The target was a DUF732 domain-containing protein from Mycobacteroides.

Target sequence: MKVGRVSTLVGMAFLSLVNVTTPAARADDTDAEFVRQLNAAGIQTTGTKTGIGNDGRFICNALKMGYAQTSVQYYVKSQYPGYNEANARRFMSIATSTYCPNL

Starting binder: SDAEEAREARAVLREVKAVRAKRGHPGAWDDIKAEAREELAAAGFDPDDLDLDDPDSYSLPVLRIQAAAAFRVIYRLMRRLGLPVGDDD

Co-folded model of the target and the binder:
């Protein structure tokens, strides 16, 4: 389900755990949360919120496909050349917790 | 340093090749090599003088180009598999 706009319905009686509905409809909110967490950790970002979120989703997907963390870290450093090793690892950690917390 | 980055890029390319073979996507490494050949030619290298299966012999600029090609092909594979990687381009 996509939520680019408000879709209010009567299902309010279930306060529930809609955590399972995290996919595309929450991409913009999730991307904003990712950038906010990066900034809170002192990691400077460049580019658009969507572009940064695409990098986060790429990281998560690559790890799920079996790629080593060191290869994904190289990707991060190639996208953000000013990052040292610690920043790249932290970027990956925040990306994983944001986009695939049960990895 | 350039030498350290070259070692990292070589390790990336070896690992990408191994994962693609292991996961049953045997054409993906060939797709990466084909993408890299086009980009190397555009950057002024002669891809016919390169063995794209042996990253140990390449300079860092060649390694960067081939690694970037690998990530683009992997990104396209993710989209083909329906993984959420964004709608853009």
């Amino acid at each position: 389900m996509k939520v680019g706009r408000v879709s209010t319905l009567v299902g309010m009686a279930f306060l529930s755990l809609v955590n399972v509905t995290t996919p595309a409809a929450r991409a913009d909110d999730t991307d904003a949360e990712f950038v906010r967490q990066l900034n809170a950790a002192g990691i400077q970002t460049t580019g658009t919120k969507t572009g940064i979120g695409n990098d986060g989703r790429f990281i998560c997907n690559a790890l799920k496909m079996g790629y080593a963390q060191t290869s994904v870290q190289y990707y991060v450093k190639s996208q953000y050349p000013g990052y040292n090793e610690a920043n790249a690892r932290r970027f990956m950690s925040i990306a994983t917790s944001t986009y695939c917390p049960n990895l | 340093s350039d030498a350290e980055e070259a070692r990292e890029a070589r390790a990336v390319l070896r690992e990408v090749k191994a994962v693609r073979a292991k996961r049953g996507h045997p054409g993906a490494w060939d797709d990466i090599k084909a993408e890299a050949r086009e980009e190397l030619a555009a950057a002024g290298f002669d891809p016919d003088d390169l063995d794209l299966d042996d990253p140990d012999s390449y300079s860092l600029p060649v390694l960067r180009i081939q690694a970037a090609a690998a990530f683009r092909v992997i990104y396209r594979l993710m989209r083909r598999l329906g993984l959420p990687v964004g709608d853009d381009d």

Every structure and outcome here was computed, by predicting the complex and assessing its interface, and none was measured.

## Mutant 1: E15->W

We began in the binder's first helix, with E15->W. The glutamate lay against the target's loop residues Y67 and A68, and hydrogen-bonded to the A68 backbone and to S71.

This mutant was predicted to bind far more weakly, and the starting design remained our reference, the best design so far. The tryptophan version could not be placed reliably on the target. A bulky indole cannot accept hydrogen bonds as a carboxylate does, and it probably crowded the loop too.

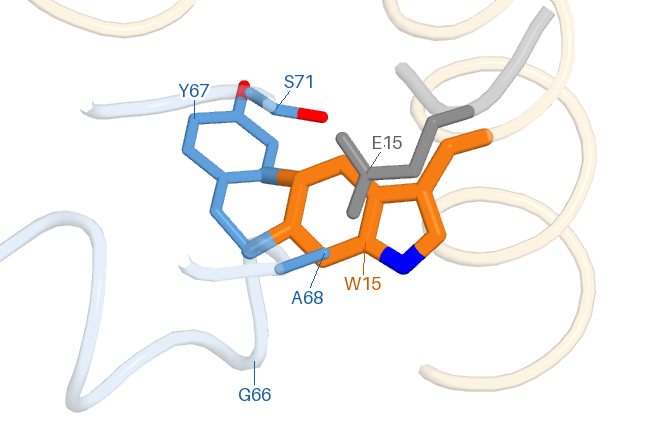
E15->W beside target G66, Y67, A68 and S71, with the old side chain in gray, the new one in orange and target residues in blue. In every panel, a dashed line is a polar contact in that particular model; the text goes by what most predictions agree on, which may be fewer bonds.

## Mutant 2: Q66->F

Next came Q66->F, in the binder's third helix, where the glutamine had no consistent contact with the target.

Predicted affinity was about the same, so the reference stood. The phenylalanine found no partner either, and a hydrophobic ring presumably offers little unless it has something to lie against. Elsewhere, binder E5 lost its hydrogen bond to target Y74, at no evident cost.

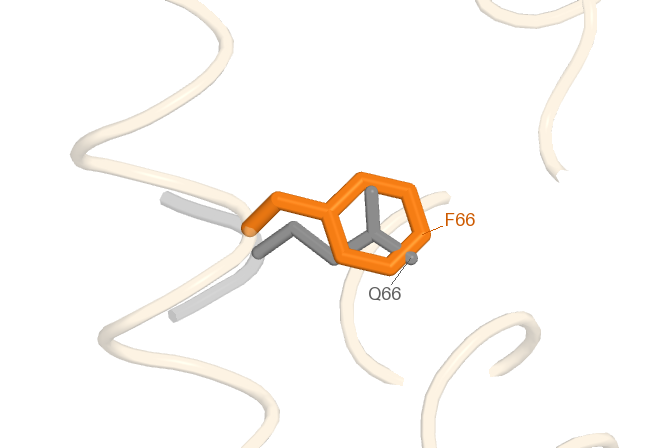
Q66->F, with no target residue near enough to be drawn.

## Mutant 3: A28->E

A28->E put a negative charge in the binder's second helix, replacing an alanine that sat clear of the target.

In silico, the mutant was roughly level with the reference and was not kept. The glutamate also stayed out of contact, which likely explains the indifference.

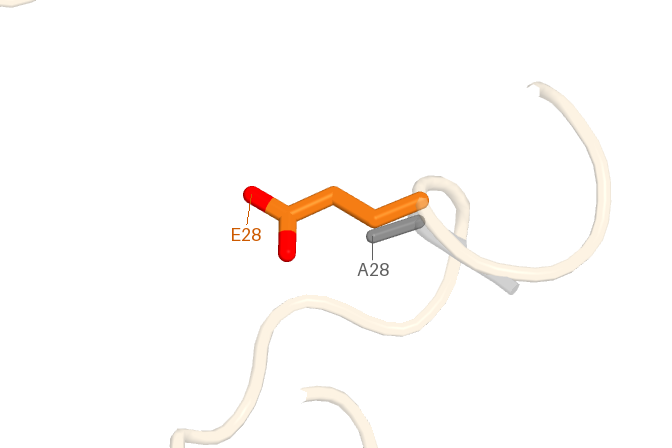
A28->E, with no target residue within drawing range.

## Mutant 4: E8->D

Back in the first helix, E8->D shortened an acidic side chain. The glutamate rested on target Y74 and formed a salt bridge with K77, while lying near the like charge of E85.

Predicted binding hardly changed, and the reference stayed. The aspartate still touched Y74 and remained near E85, but the salt bridge was gone, as was binder E5's hydrogen bond to Y74. Apparently neither link was essential.

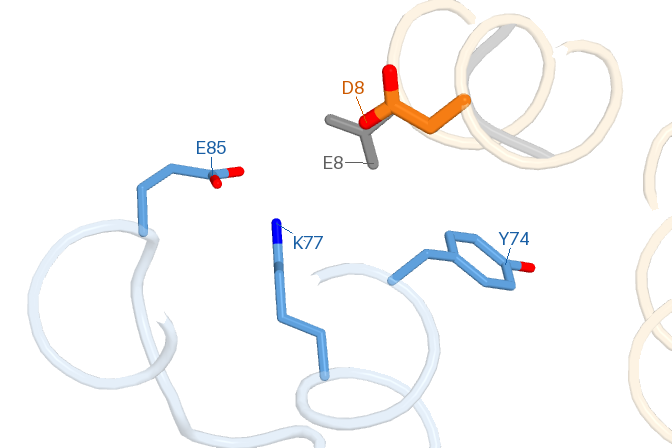
E8->D with target Y74, K77 and E85.

## Mutant 5: V12->T, I74->V and M78->F

Here three mutations came together: V12->T, I74->V and M78->F. In the binder's first helix, V12 touched target S71 and Y74. In its third, I74 met target F58 and Y67, while M78 lay across F58, N61, A62 and M65.

The combination was predicted to impair binding and was dropped. Each new residue kept its predecessor's partners, but target Y74 lost its hydrogen bond from binder E5 and its contact with binder F71. A more polar threonine, a smaller valine or a stiffer phenylalanine could each have loosened the fit, and we could not separate them.

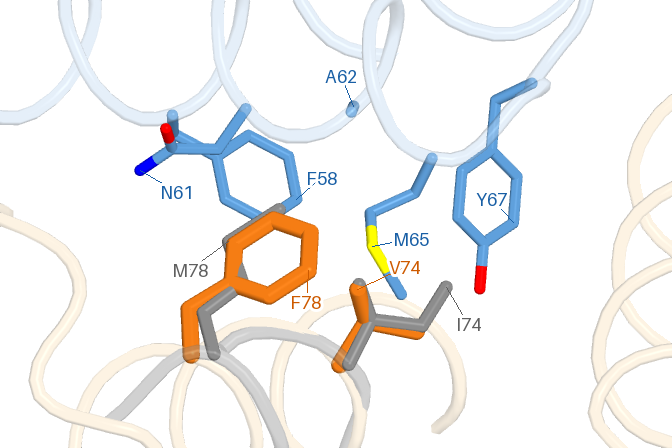
M78->F and I74->V among target F58, N61, A62, M65 and Y67.

## Mutant 6: P55->L

P55->L fell in a binder loop, at a proline with no regular target contact.

Predicted affinity increased, and this mutant became the reference. The leucine made no lasting contact either, so the contacts did not explain the gain. Removing proline's backbone constraint may have let the binder settle differently, but that was conjecture.

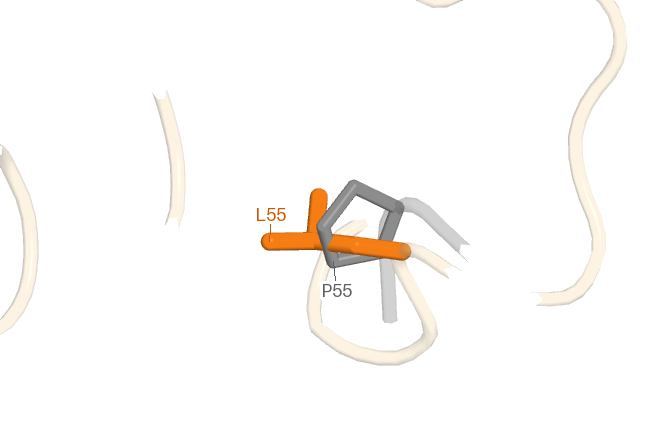
P55->L, with no target residue close enough to show.

## Mutant 7: E15->D, D49->A and Y75->K

This mutant combined E15->D, D49->A and Y75->K. Binder E15 touched target Y67 and A68, with hydrogen bonds to the A68 backbone and S71. D49 sat in a binder loop off the interface, and the binder's Y75, in the third helix, leaned on target F58.

The mutant outperformed the reference in silico, and all three mutations were carried forward. D15 preserved the hydrogen bonds and the A68 contact, though it no longer touched Y67. A49 stayed off the interface. K75 kept F58 and also reached the target's own Y75, touching it and hydrogen-bonding to it. Meanwhile, binder V19 gained contact with target G66, and binder R23 with target M65.

Lysine plausibly suited this spot, with a long hydrocarbon stem for the rings and an amine for the tyrosine hydroxyl. Still, no single mutation could be given the credit.

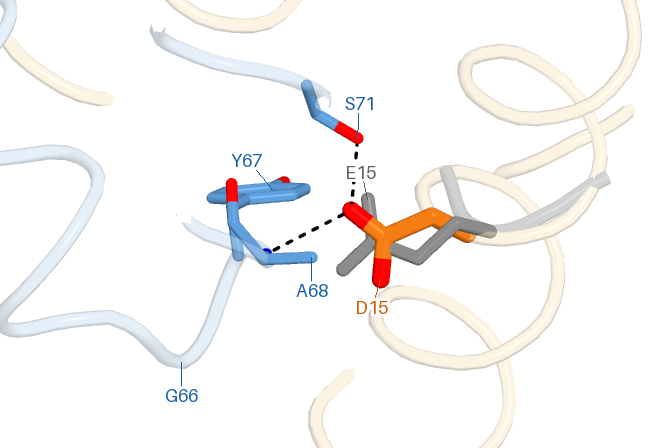
E15->D next to target G66, Y67, A68 and S71.

## Mutant 8: L83->M

L83->M changed a leucine in the binder's terminal loop that rested against target N61.

The mutant was predicted to bind about as tightly as the reference, so leucine stayed. Methionine kept N61 and extended to M65. An extra contact from a flexible side chain in a loop evidently need not add much.

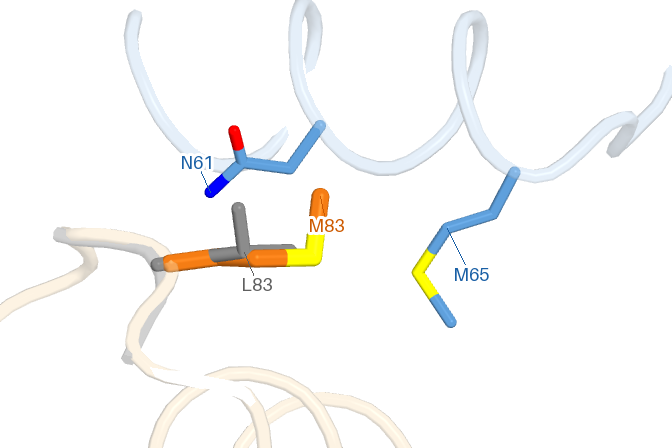
L83->M with target N61 and M65.

## Mutant 9: E5->L, D15->N and M78->I

Then came E5->L, D15->N and M78->I together. Binder E5, in the first helix, touched and hydrogen-bonded to target Y74. D15 held the A68 backbone and S71, and M78 covered F58, N61, A62 and M65.

Predicted affinity decreased sharply, no dependable binding arrangement emerged, and the mutant was discarded. Leucine removed a hydrogen-bonding group, asparagine removed a charge, and isoleucine put a branched side chain in place of a long, pliable one. Any could have contributed, although earlier mutants had lost the E5 hydrogen bond without such a collapse.

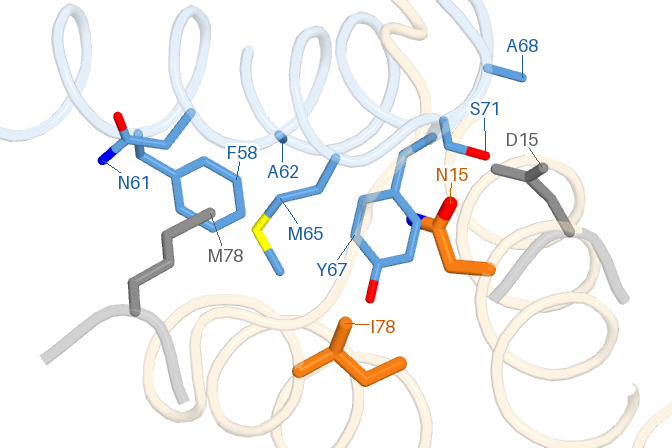
M78->I and D15->N, overlaid on the earlier design's pose, with target F58, N61, A62, M65, Y67, A68 and S71.

## Mutant 10: D15->Y

D15->Y acted alone on the aspartate that touched target A68 and hydrogen-bonded to its backbone and to S71.

It underperformed badly in silico and was set aside, with its position on the target left uncertain. Tyrosine can hydrogen-bond, but only from the far end of a large ring. Together with the tryptophan result, this suggested that the site suited a carboxylate and had little room for aromatic bulk.

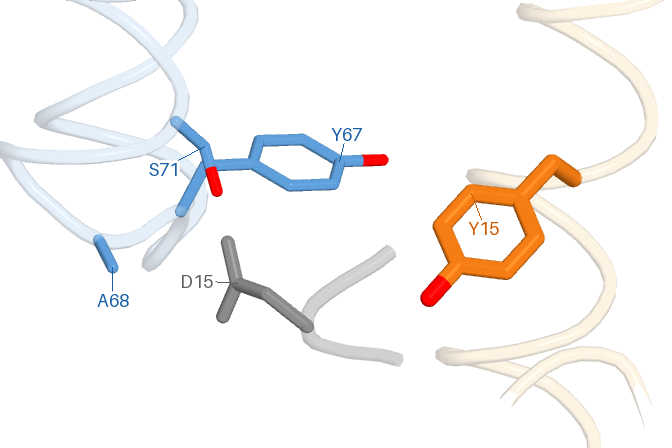
D15->Y, superposed on the earlier design's pose, with target Y67, A68 and S71.

## Mutant 11: E8->D

E8->D returned, now on the updated reference. As before, the glutamate touched target Y74, paired with K77 and sat near E85.

Predicted affinity was essentially unchanged, and glutamate was retained. The aspartate kept only Y74, giving up both the attraction to K77 and the proximity to E85. Those effects might have offset each other, but the earlier version had stayed near E85 with the same outcome, so a dispensable salt bridge was the simpler reading.

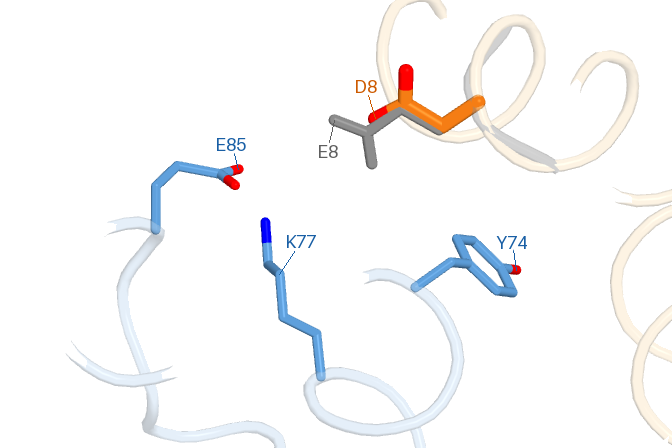
E8->D alongside target Y74, K77 and E85.

## Mutant 12: R23->L

R23->L lay toward the end of the binder's first helix. The arginine touched target M65 and hydrogen-bonded to its backbone.

The mutation was predicted to impair binding severely and was not adopted. No trustworthy placement on the target was found. Leucine is shorter and has no side-chain donor for a backbone carbonyl, which might have mattered, though an effect on the binder's own structure was also possible.

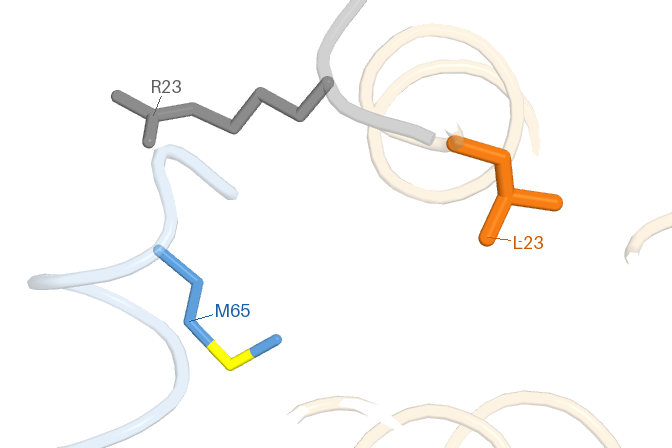
R23->L, laid onto the earlier design's pose, with target M65.

## Mutant 13: F71->M

F71->M changed a residue in the binder's third helix whose ring nestled among target F58, Y74 and Y75.

The mutant was predicted to bind more weakly, so phenylalanine stayed. Methionine reached F58 and Y75 but missed Y74. Although hydrophobic, its narrow chain probably filled this aromatic cluster less well than a broad ring.

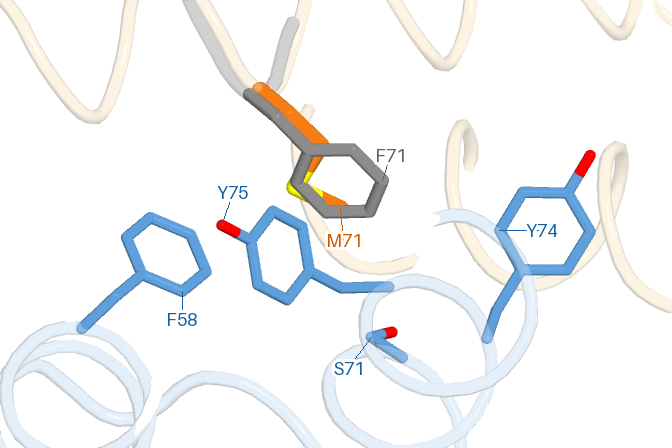
F71->M with target F58, S71, Y74 and Y75.

## Mutant 14: K33->E

K33->E reversed a charge in the binder's second helix, where the lysine had no persistent target contact.

This mutant was predicted to bind more tightly and took over as the reference. E33 also stayed off the interface. Binder D15 gained contact with target Y67, while binder E4 came near the like-charged target E85. Binder V19 left target G66, and binder R23 lost both its contact and its hydrogen bond with M65.

These shifts offered no clear explanation for the gain. They also cautioned us against blaming the R23->L result simply on a lost hydrogen bond.

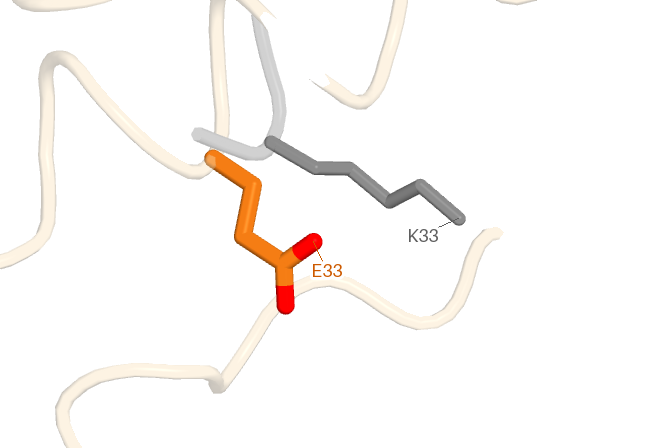
K33->E, with no target residue near enough to appear.

## Mutant 15: K75->E

Another charge reversal, K75->E, replaced the binder lysine that lay against target F58 and Y75 and hydrogen-bonded to that tyrosine.

Predicted affinity decreased, and lysine was kept. Glutamate held on to F58 alone, probably lacking the reach to engage Y75. A new hydrogen bond from the binder's G86 backbone to target N54 did not make up the difference, nor did binder E4 moving away from target E85.

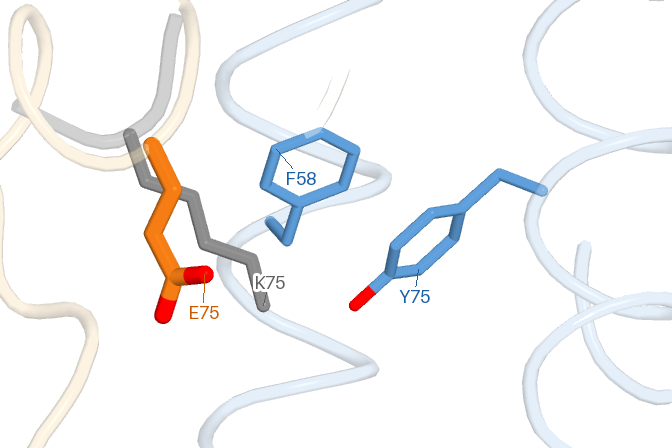
K75->E with target F58 and Y75.

## Mutant 16: F71->D

F71->D put an aspartate where the binder's phenylalanine met target F58, Y74 and Y75.

The mutant was predicted to bind much more weakly, leaving the reference in place. The binder shifted on the target, and of those rings D71 touched only Y75. Binder E5 lost its hydrogen bond to target Y74, binder I74 parted from F58, and binder L77 from M65. A small, charged group probably both left a gap and was costly to bury, consistent with the milder setback from methionine.

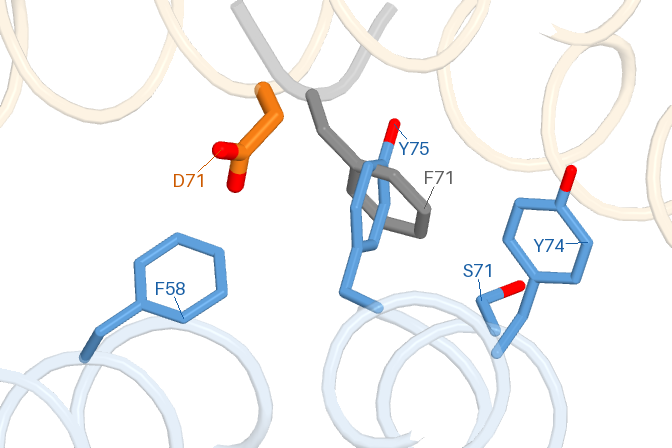
F71->D with target F58, S71, Y74 and Y75.

## What the predictions favored

The best design was mutant 14, carrying E15->D, K33->E, D49->A, P55->L and Y75->K. It far outperformed the starting design in silico, with a confidently predicted interface.

Final binder: SDAEEAREARAVLRDVKAVRAKRGHPGAWDDIEAEAREELAAAGFDPDALDLDDLDSYSLPVLRIQAAAAFRVIKRLMRRLGLPVGDDD

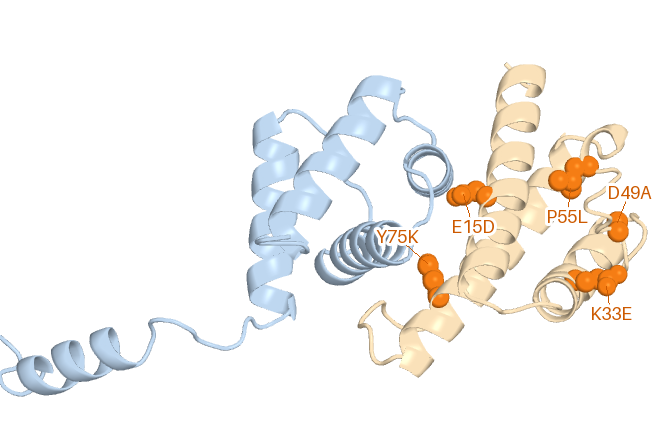
The whole final complex, with the target in pale blue, the binder in pale orange and side chains that differ from the start as orange spheres.

The binder's first and third helices carried most of the interface. The predictions favored an aromatic ring at binder position 71, among target F58, Y74 and Y75, and a long hydrogen-bond donor, lysine, at 75. At position 15 they favored an acidic side chain bonding to the target's A68 backbone and S71.

Around these, binder A9 and V12 met target Y74, V16 and V19 met Y67, and I74, L77 and M78 covered the surface formed by F58, A62, M65 and Y67. All were nonpolar, though none was tested alone. Binder positions 8 and 83 tolerated conservative changes, while E33 and L55 improved predicted binding without touching the target, for reasons left unresolved.

The changes to avoid, by these predictions, were bulky aromatics at 15, leucine at 23, glutamate at 75, and giving up the ring at 71, above all for a small, charged residue.